The target is a GYD domain-containing protein from Nitrososphaerota.

Target sequence: MSSSHKLFGIFAIHSPESCPLNNAKSKEVFKEIHNKLQSNAVKYGVQEINGFYMSVLEHEWVILVKSNSAHDIEQLCIESGISSFNTVKIVPLTDYHDVLNRINQNQ

Starting nanobody, numbered sequentially along the chain: QVQLVESGGGLVRTGGSLRLSCAASGSISSDTLMKWYRQAPGLQREWIATIYNRDRIEYASSVEGRFTGSRENEETVYLYLNNLEPEDTAVYYCEVENITTFDSYWGQGTQVTVSS

This is the structural model for those sequences.
């Protein structure tokens, strides 16, 4: 049952000019993102938010989520305000050891 | 416990140049960014530049090519304002922000007035 959900990375990049640390409008959106993420995750069937990390120096965010659908994650990003000042990539992630096991089993 | 002092503002004619400086007193860590903002009358504060180190400086598009930031040392940064226009009239502020704790400190500001 739980194996049907996959780990996805949300990789978000913004300009220095649009960064919440530098831009007042982005800052107001940023203050609401956590609450909106939690409520919209339920709405779009996103199972879990496994991490939300930021590189201030590179103006990049990494959000880890479990979901069945990249489309649902895209809607999550739009309605939570993440996409209002970020360019977002949504990619499936595979654990290192799962890949290693596949490589070793091809013998 | 960081205090910032901006200086170098003044009255200058269109096309003129100024050098602003921001000096920090107190302990500054490597986790700290020094930034420039300005606020014209009746407008919101506008981000101008972030100075990371000697080799990496980011500028707002509105000033790129005319303004140049530099860092002399961990406690002192400059902002060179060139080809000034009346629209550059504002109070210019320095901010120091720690990227780990998000503690920030602001200077009092220095007035730049560009006359026609």
């Amino acid at each position: 049952m739980s194996s049907s959900h996959k780990l996805f990375g949300i990789f978000a990049i913004h300009s220095p000019e649009s960064c919440p640390l530098n831009n007042a409008k982005s800052k107001e959106v940023f203050k609401e993102i956590h609450n909106k993420l939690q409520s919209n995750a339920v709405k779009y069937g996103v199972q879990e938010i496994n991490g939300f990390y930021m590189s201030v120096l590179e103006h990049e965010w990494v959000i880890l989520v479990k979901s069945n659908s990249a489309h649902d994650i895209e809607q999550l990003c739009i309605e939570s305000g993440i996409s209002s000042f970020n360019t977002v990539k949504i990619v499936p992630l595979t654990d290192y050891h799962d890949v290693l096991n596949r490589i070793n089993q091809n013998q | 416990q960081v205090q910032l002092v901006e200086s170098g503002g003044g009255l200058v004619r269109t096309g003129g140049s100024l050098r602003l400086s921001c000096a920090a007193s107190g302990s500054i860590s490597s986790d700290t960014l020094m930034k420039w903002y300005r606020q014209a009358p009746g407008l919101q504060r506008e981000w101008i530049a972030t100075i990371y180190n000697r080799d990496r400086i980011e500028y707002a598009s509105s000033v790129e090519g005319r303004f140049t930031g530099s860092r002399e040392n961990e406690e002192t940064v400059y902002l060179y304002l060139n080809n000034l226009e009346p629209e550059d009239t504002a109070v210019y502020y320095c901010e120091v922000e720690n990227i780990t704790t998000f503690d920030s400190y602001w200077g009092q500001g220095t007035q730049v007035t560009v006359s026609s």

All structures here are models, and computation, not measurement, decides whether a replacement strengthens, weakens or maintains binding.

Q: What do K35R in CDR1 and Y52M in CDR2 do to the starting nanobody?

A: They are expected to hurt. Binder K35 hydrogen-bonds to target N22 and the backbone of target L21, while binder Y52 lies against target L57 and hydrogen-bonds to target H59. Arginine is bulkier than lysine, and methionine lacks tyrosine's hydroxyl, but the candidate cannot be placed reliably, so the cause is uncertain.

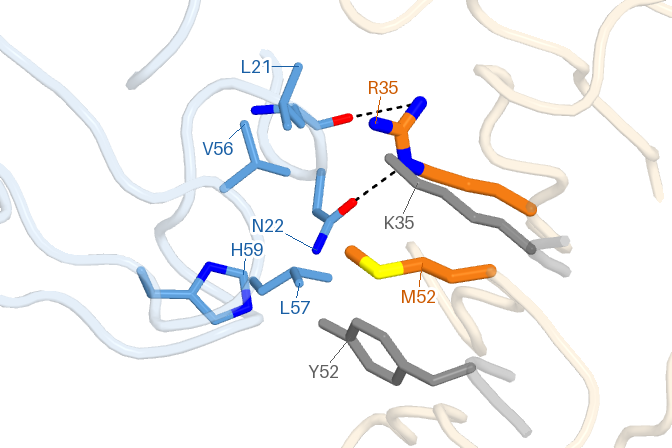
K35R and Y52M, with old side chains in gray, new ones in orange, and target L21, N22, V56, L57 and H59 in blue. The close-ups each come from a single predicted structure, whose polar contacts are dashed; the text counts only contacts that most of the models share.

Q: How about L33V and K35L, both in CDR1?

A: Predicted affinity is about unchanged, so the starting design remains the current lead. Binder L33 only grazes target V56 and L57, whereas V33 rests on target L21. Binder L35 gives up the lysine's hydrogen bonds, and framework Y37 loses its own to the target L21 backbone. New contacts may compensate, including a hydrogen bond from binder T50 to target N22 and packing of binder Y52 on target L21.

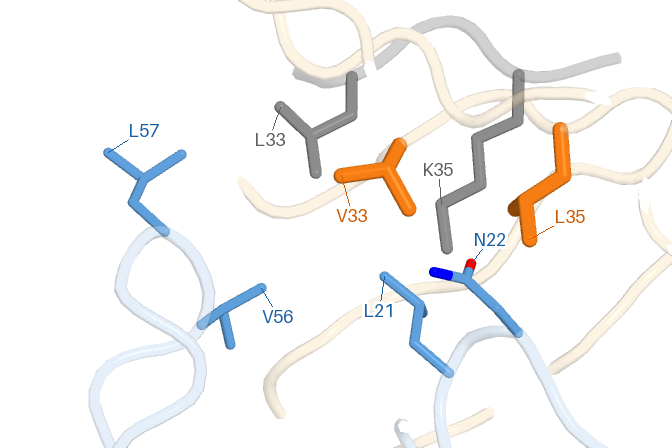
K35L and L33V beside target L21, N22, V56 and L57.

Q: What if K35E is paired with F102L in CDR3?

A: This candidate comes out behind in the prediction, with no dependable pose. Glutamate cannot donate a hydrogen bond to a backbone carbonyl as lysine can, and leucine is smaller than the binder's F102 ring, which covers target L21 and V56. Either could matter.

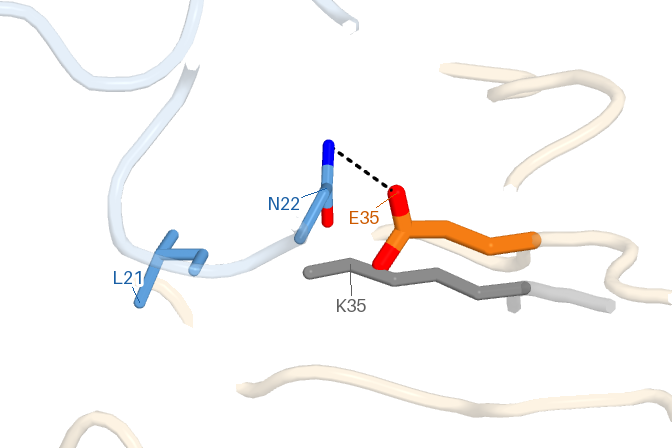
K35E near target L21 and N22.

Q: And T50K in CDR2 with F102Y?

A: Predicted affinity is lower. Binder T50 just brushes target N22, and a lysine there would put a long, positive side chain near binder K35. Tyrosine adds a hydroxyl to a ring that meets the nonpolar target L21 and V56. With no trustworthy pose, both explanations are guesses.

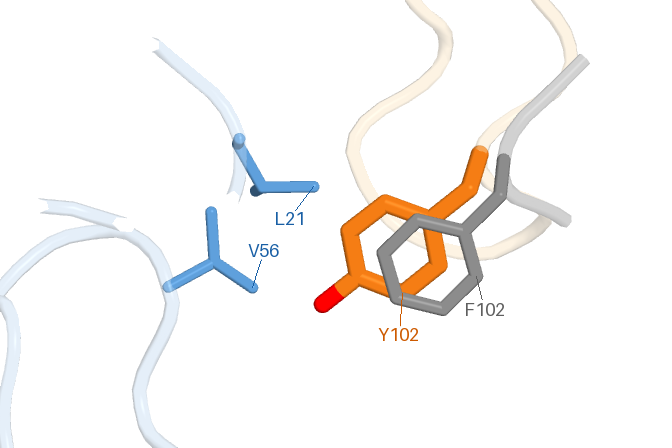
F102Y, overlaid on the earlier design's pose, with target L21 and V56.

Q: How does T50V with Y52Q fare?

A: The pair is expected to hurt. Valine keeps threonine's shape but removes its hydroxyl beside target N22, and glutamine replaces the ring on target L57 with a flexible polar group. The model settles on no clear arrangement, so the two effects cannot be separated.

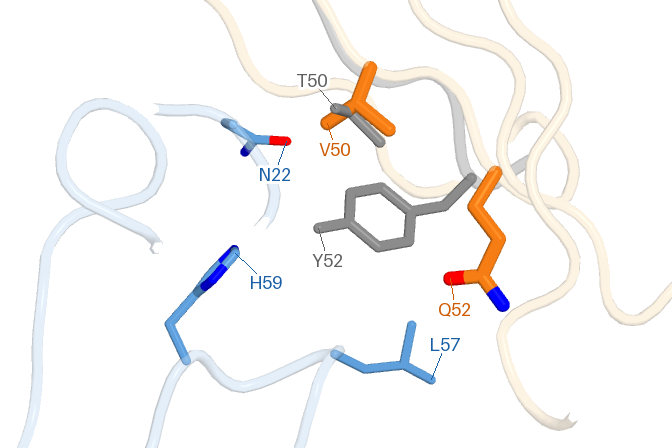
Y52Q and T50V with target N22, L57 and H59.

Q: What comes of K35Q together with R56K in CDR2?

A: It comes out behind in the prediction and has no reliable placement. Binder R56 forms both a salt bridge with target E58 and a hydrogen bond to the target L57 backbone. Lysine keeps the charge but may not span both partners as arginine's broad tip does. Glutamine also removes the charge at binder position 35.

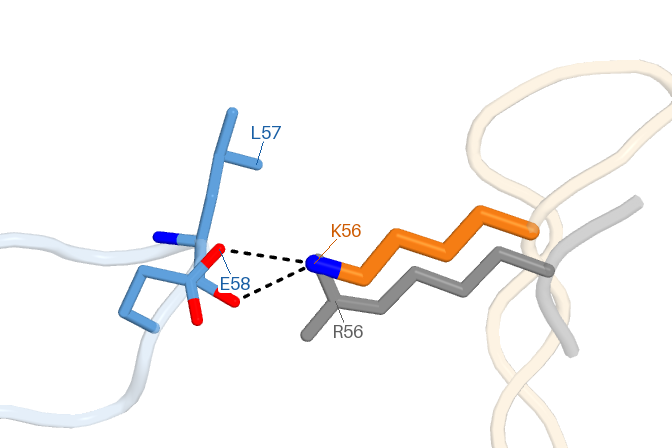
R56K next to target L57 and E58.

Q: What about T50D with the CDR3 replacements I99D and F102V?

A: Predicted affinity is lower, and the pose is uncertain. Binder I99 and F102 together cover a nonpolar patch made of target L21, V56 and L57. Aspartate would be costly to bury there, valine has less reach than phenylalanine, and D50 adds another charge near target N22. Any of these might contribute.

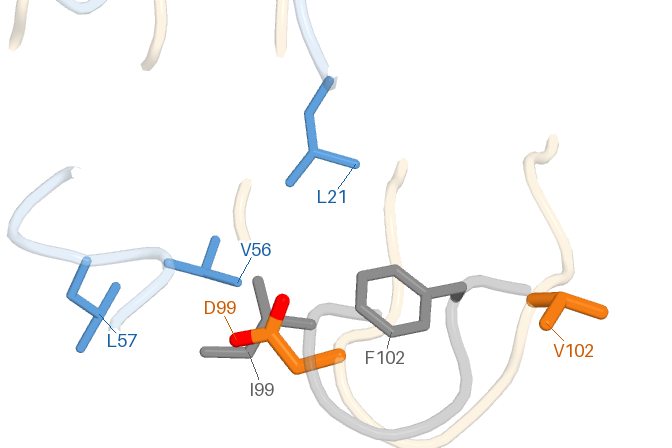
F102V and I99D, superimposed on the earlier design's pose, with target L21, V56 and L57.

Q: What happens with M34F in CDR1 and Y52G?

A: This candidate comes out ahead in the prediction and becomes the current lead. Neither methionine nor phenylalanine at binder position 34 makes lasting contact with the target, and glycine gives up the tyrosine's contacts with target L57 and H59. The contacts do not explain the gain, but they show that the tyrosine is dispensable in this combination.

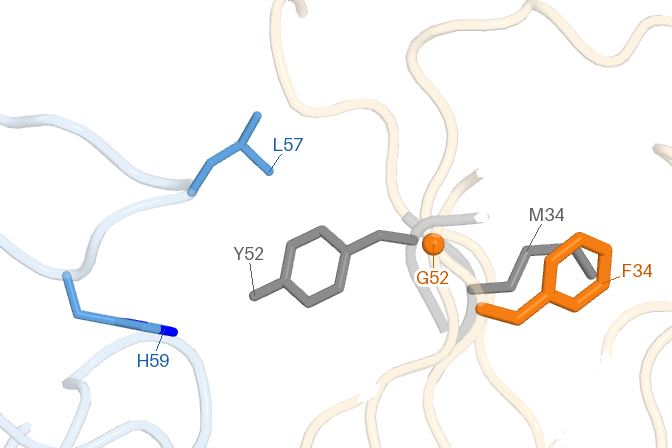
Y52G and M34F, shown with target L57 and H59.

Q: On that design, what do R56Y and E58S in CDR2 do?

A: Predicted affinity is far lower, with no convincing pose. In the current lead, binder R56 packs against target L57 as well as bonding to its backbone and pairing with target E58. The binder's own E58 rests on target P16 and hydrogen-bonds to target H59. Tyrosine cannot form the salt bridge, and serine is probably too short to do the glutamate's work.

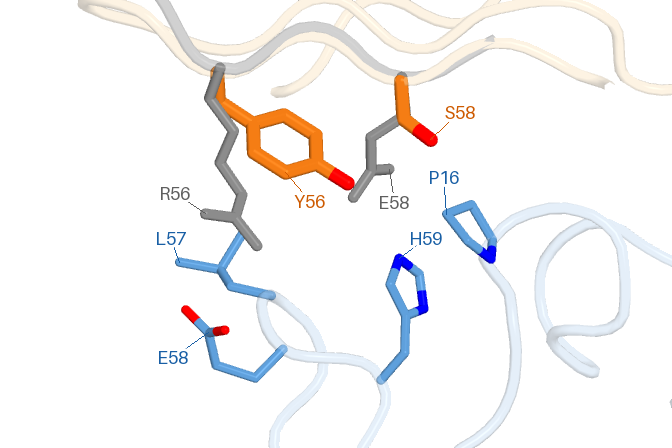
R56Y and E58S, set onto the earlier design's pose, with target P16, L57, E58 and H59.

Q: How do E58T and I99W compare with the current lead?

A: They are expected to hurt badly. Threonine may fall short of target H59, while tryptophan may crowd the spot where binder I99 fits against target V56 and L57. The candidate has no dependable pose to distinguish these possibilities.

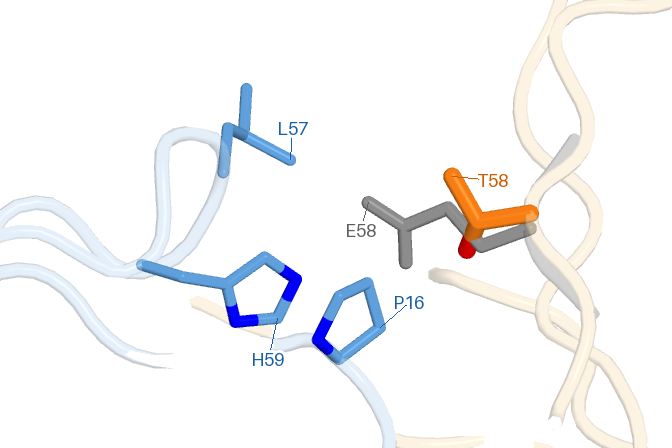
E58T, placed on the earlier design's pose, with target P16, L57 and H59.

Q: What is the effect of R54K in CDR2 with E97L in CDR3?

A: Predicted affinity is higher, and both replacements join the current lead. Binder position 54 has no persistent target contact either way, and position 97 only skims target L21 before and after. Binder K35, however, regains its hydrogen bond to the target L21 backbone, which the previous lead lacked. Removing a nearby negative charge may free the lysine, though E97L is not tested alone.

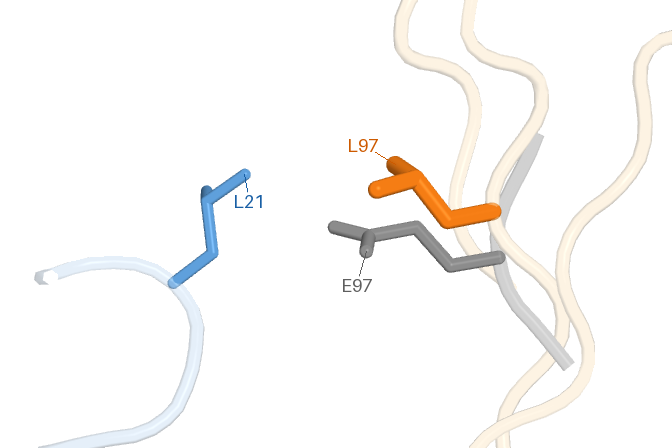
E97L alongside target L21.

Q: What about T50E with I99L?

A: The prediction is about level, and the current lead stays. Binder E50 makes new hydrogen bonds to target N22 and H59, but binder E58 loses its bond to that histidine, and binder K35 and Y37 lose theirs to the target L21 backbone. Binder L99 keeps the packing on target V56 but not L57. Gains and losses appear to cancel.

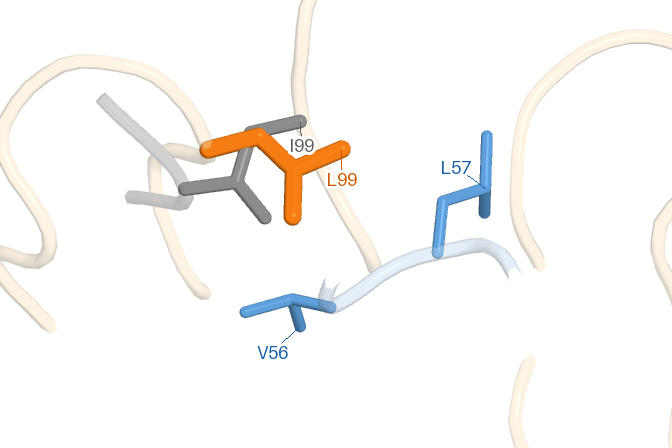
I99L with target V56 and L57.

Q: How do L33W and T50Q work out?

A: They come out behind in the prediction. Binder W33 sits on target L57 as the leucine does, and binder Q50 adds a hydrogen bond to target N22. Elsewhere, binder E58 stops packing on target H59, and binder F102 on target L21. The larger side chains may nudge their neighbors out of place, costing more than the new bond provides.

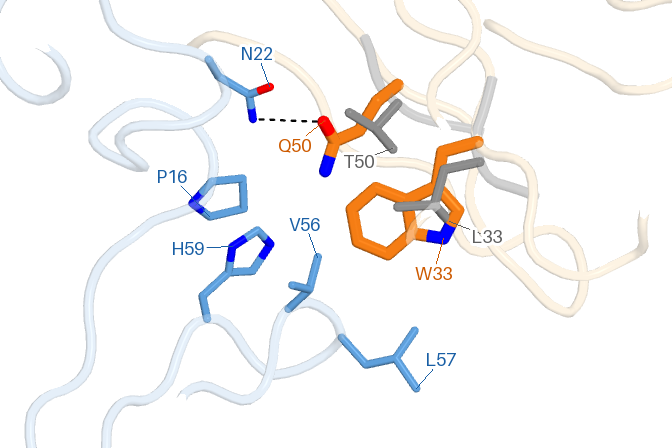
L33W and T50Q among target P16, N22, V56, L57 and H59.

Q: And L33I combined with R56H?

A: Predicted affinity is much lower, and no pose is well supported. Isoleucine is a modest change from the binder leucine on target L57. Histidine, shorter than arginine and mostly uncharged, would struggle to pair with target E58. That makes R56H the likelier cause, although it is not isolated.

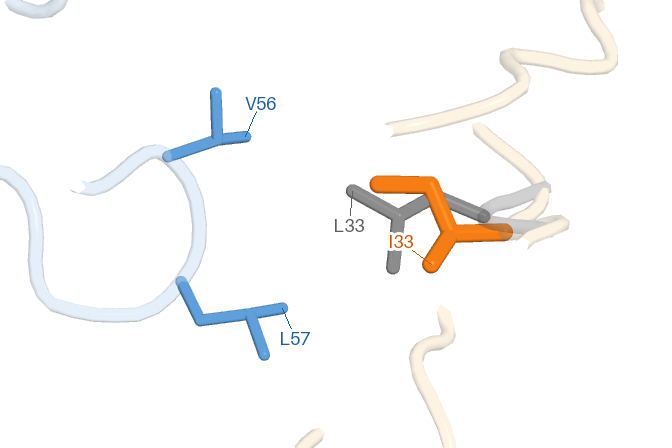
L33I, overlaid on the earlier design's pose, near target V56 and L57.

Q: What does E58I do alongside I99L?

A: The candidate comes out far behind in the prediction and cannot be placed with confidence. Binder E58 packs on target P16 and H59 and hydrogen-bonds to the latter, which isoleucine's side chain cannot do. Since I99L is tolerated alongside T50E, suspicion falls mainly on the loss of the glutamate.

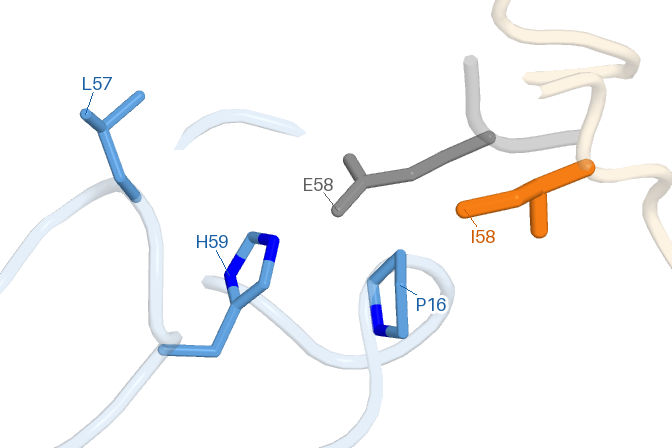
E58I facing target P16, L57 and H59.

Q: What follows from L33V, K35S and L97M together?

A: They are expected to hurt. Binder V33 keeps only a light touch on target L57, and S35 has no lasting target contact in place of the lysine's bonds to target L21 and N22. Binder M97 merely grazes target L21 and V56, while binder F102 comes off target L21. Little seems to make up for these losses.

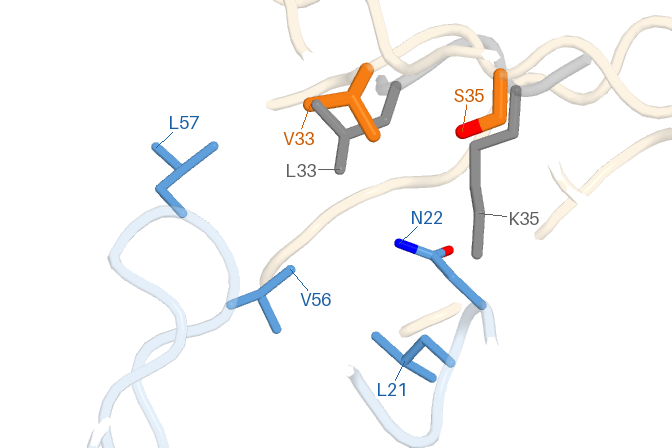
K35S and L33V with target L21, N22, V56 and L57.

Q: What about G52I in CDR2 with T100F and F102L in CDR3?

A: They are expected to help, and this candidate becomes the current lead. Binder I52 packs on target L57, where glycine offers no steady contact. Binder position 100 stays clear of the target, and L102 only brushes target V56, where the ring covers both V56 and L21. Binder Y37 loses its bond to the target L21 backbone, and binder R56 and E58 lose their packing on target L57 and H59, respectively. The new nonpolar contact is a plausible source of the gain, but the three replacements are not tested separately.

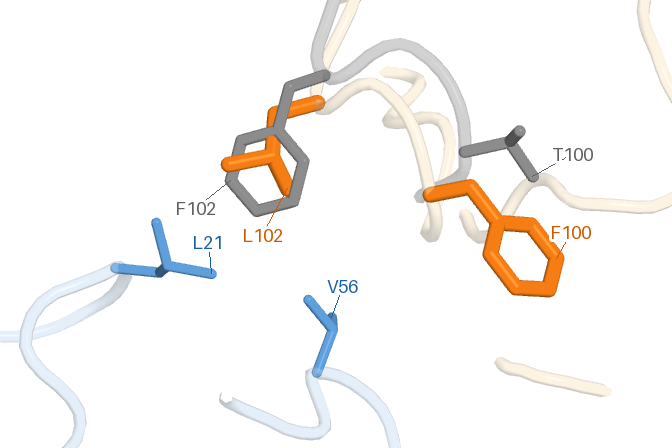
F102L and T100F, shown with target L21 and V56.

That candidate is the best overall, carrying M34F, Y52I, R54K, E97L, T100F and F102L relative to the start. Its predicted affinity is far higher than the starting nanobody's, and its modelled interface is moderately confident.

Final sequence: QVQLVESGGGLVRTGGSLRLSCAASGSISSDTLFKWYRQAPGLQREWIATIINKDRIEYASSVEGRFTGSRENEETVYLYLNNLEPEDTAVYYCEVLNIFTLDSYWGQGTQVTVSS

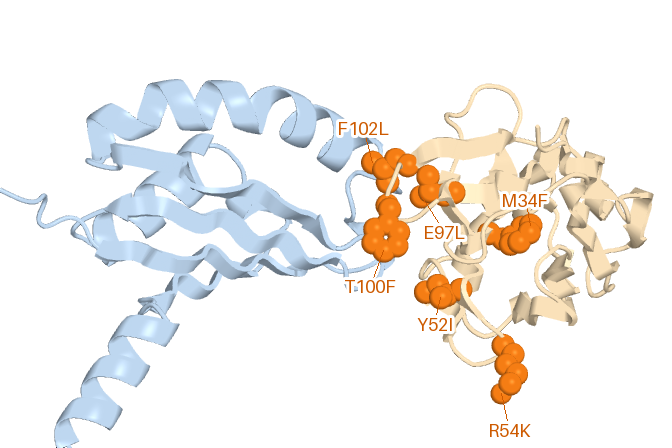
The whole final complex, with the target in pale blue, the binder in pale orange and side chains that differ from the start as orange spheres.

Q: What does this target want from a binder?

A: The predictions favor arginine at binder position 56, reaching target E58 and the L57 backbone, and glutamate at binder position 58, meeting target P16 and H59. Every candidate that replaces either is predicted to do worse, though always with another replacement present. Lysine at binder position 35 suits target N22 and the L21 backbone; only leucine, paired with L33V, holds level in its place. Framework W47 covers target P16, E17 and N22, and framework S61 hydrogen-bonds to target E17, but neither is varied.

Around target V56 and L57, the models favor medium-sized nonpolar side chains, such as isoleucine at binder positions 52 and 99. Aromatic rings are not required at binder positions 52 or 102. The predictions argue against shortening binder residues 56 and 58, putting charge or great bulk at 99, and adding a hydrogen bond from position 50 at the expense of existing contacts.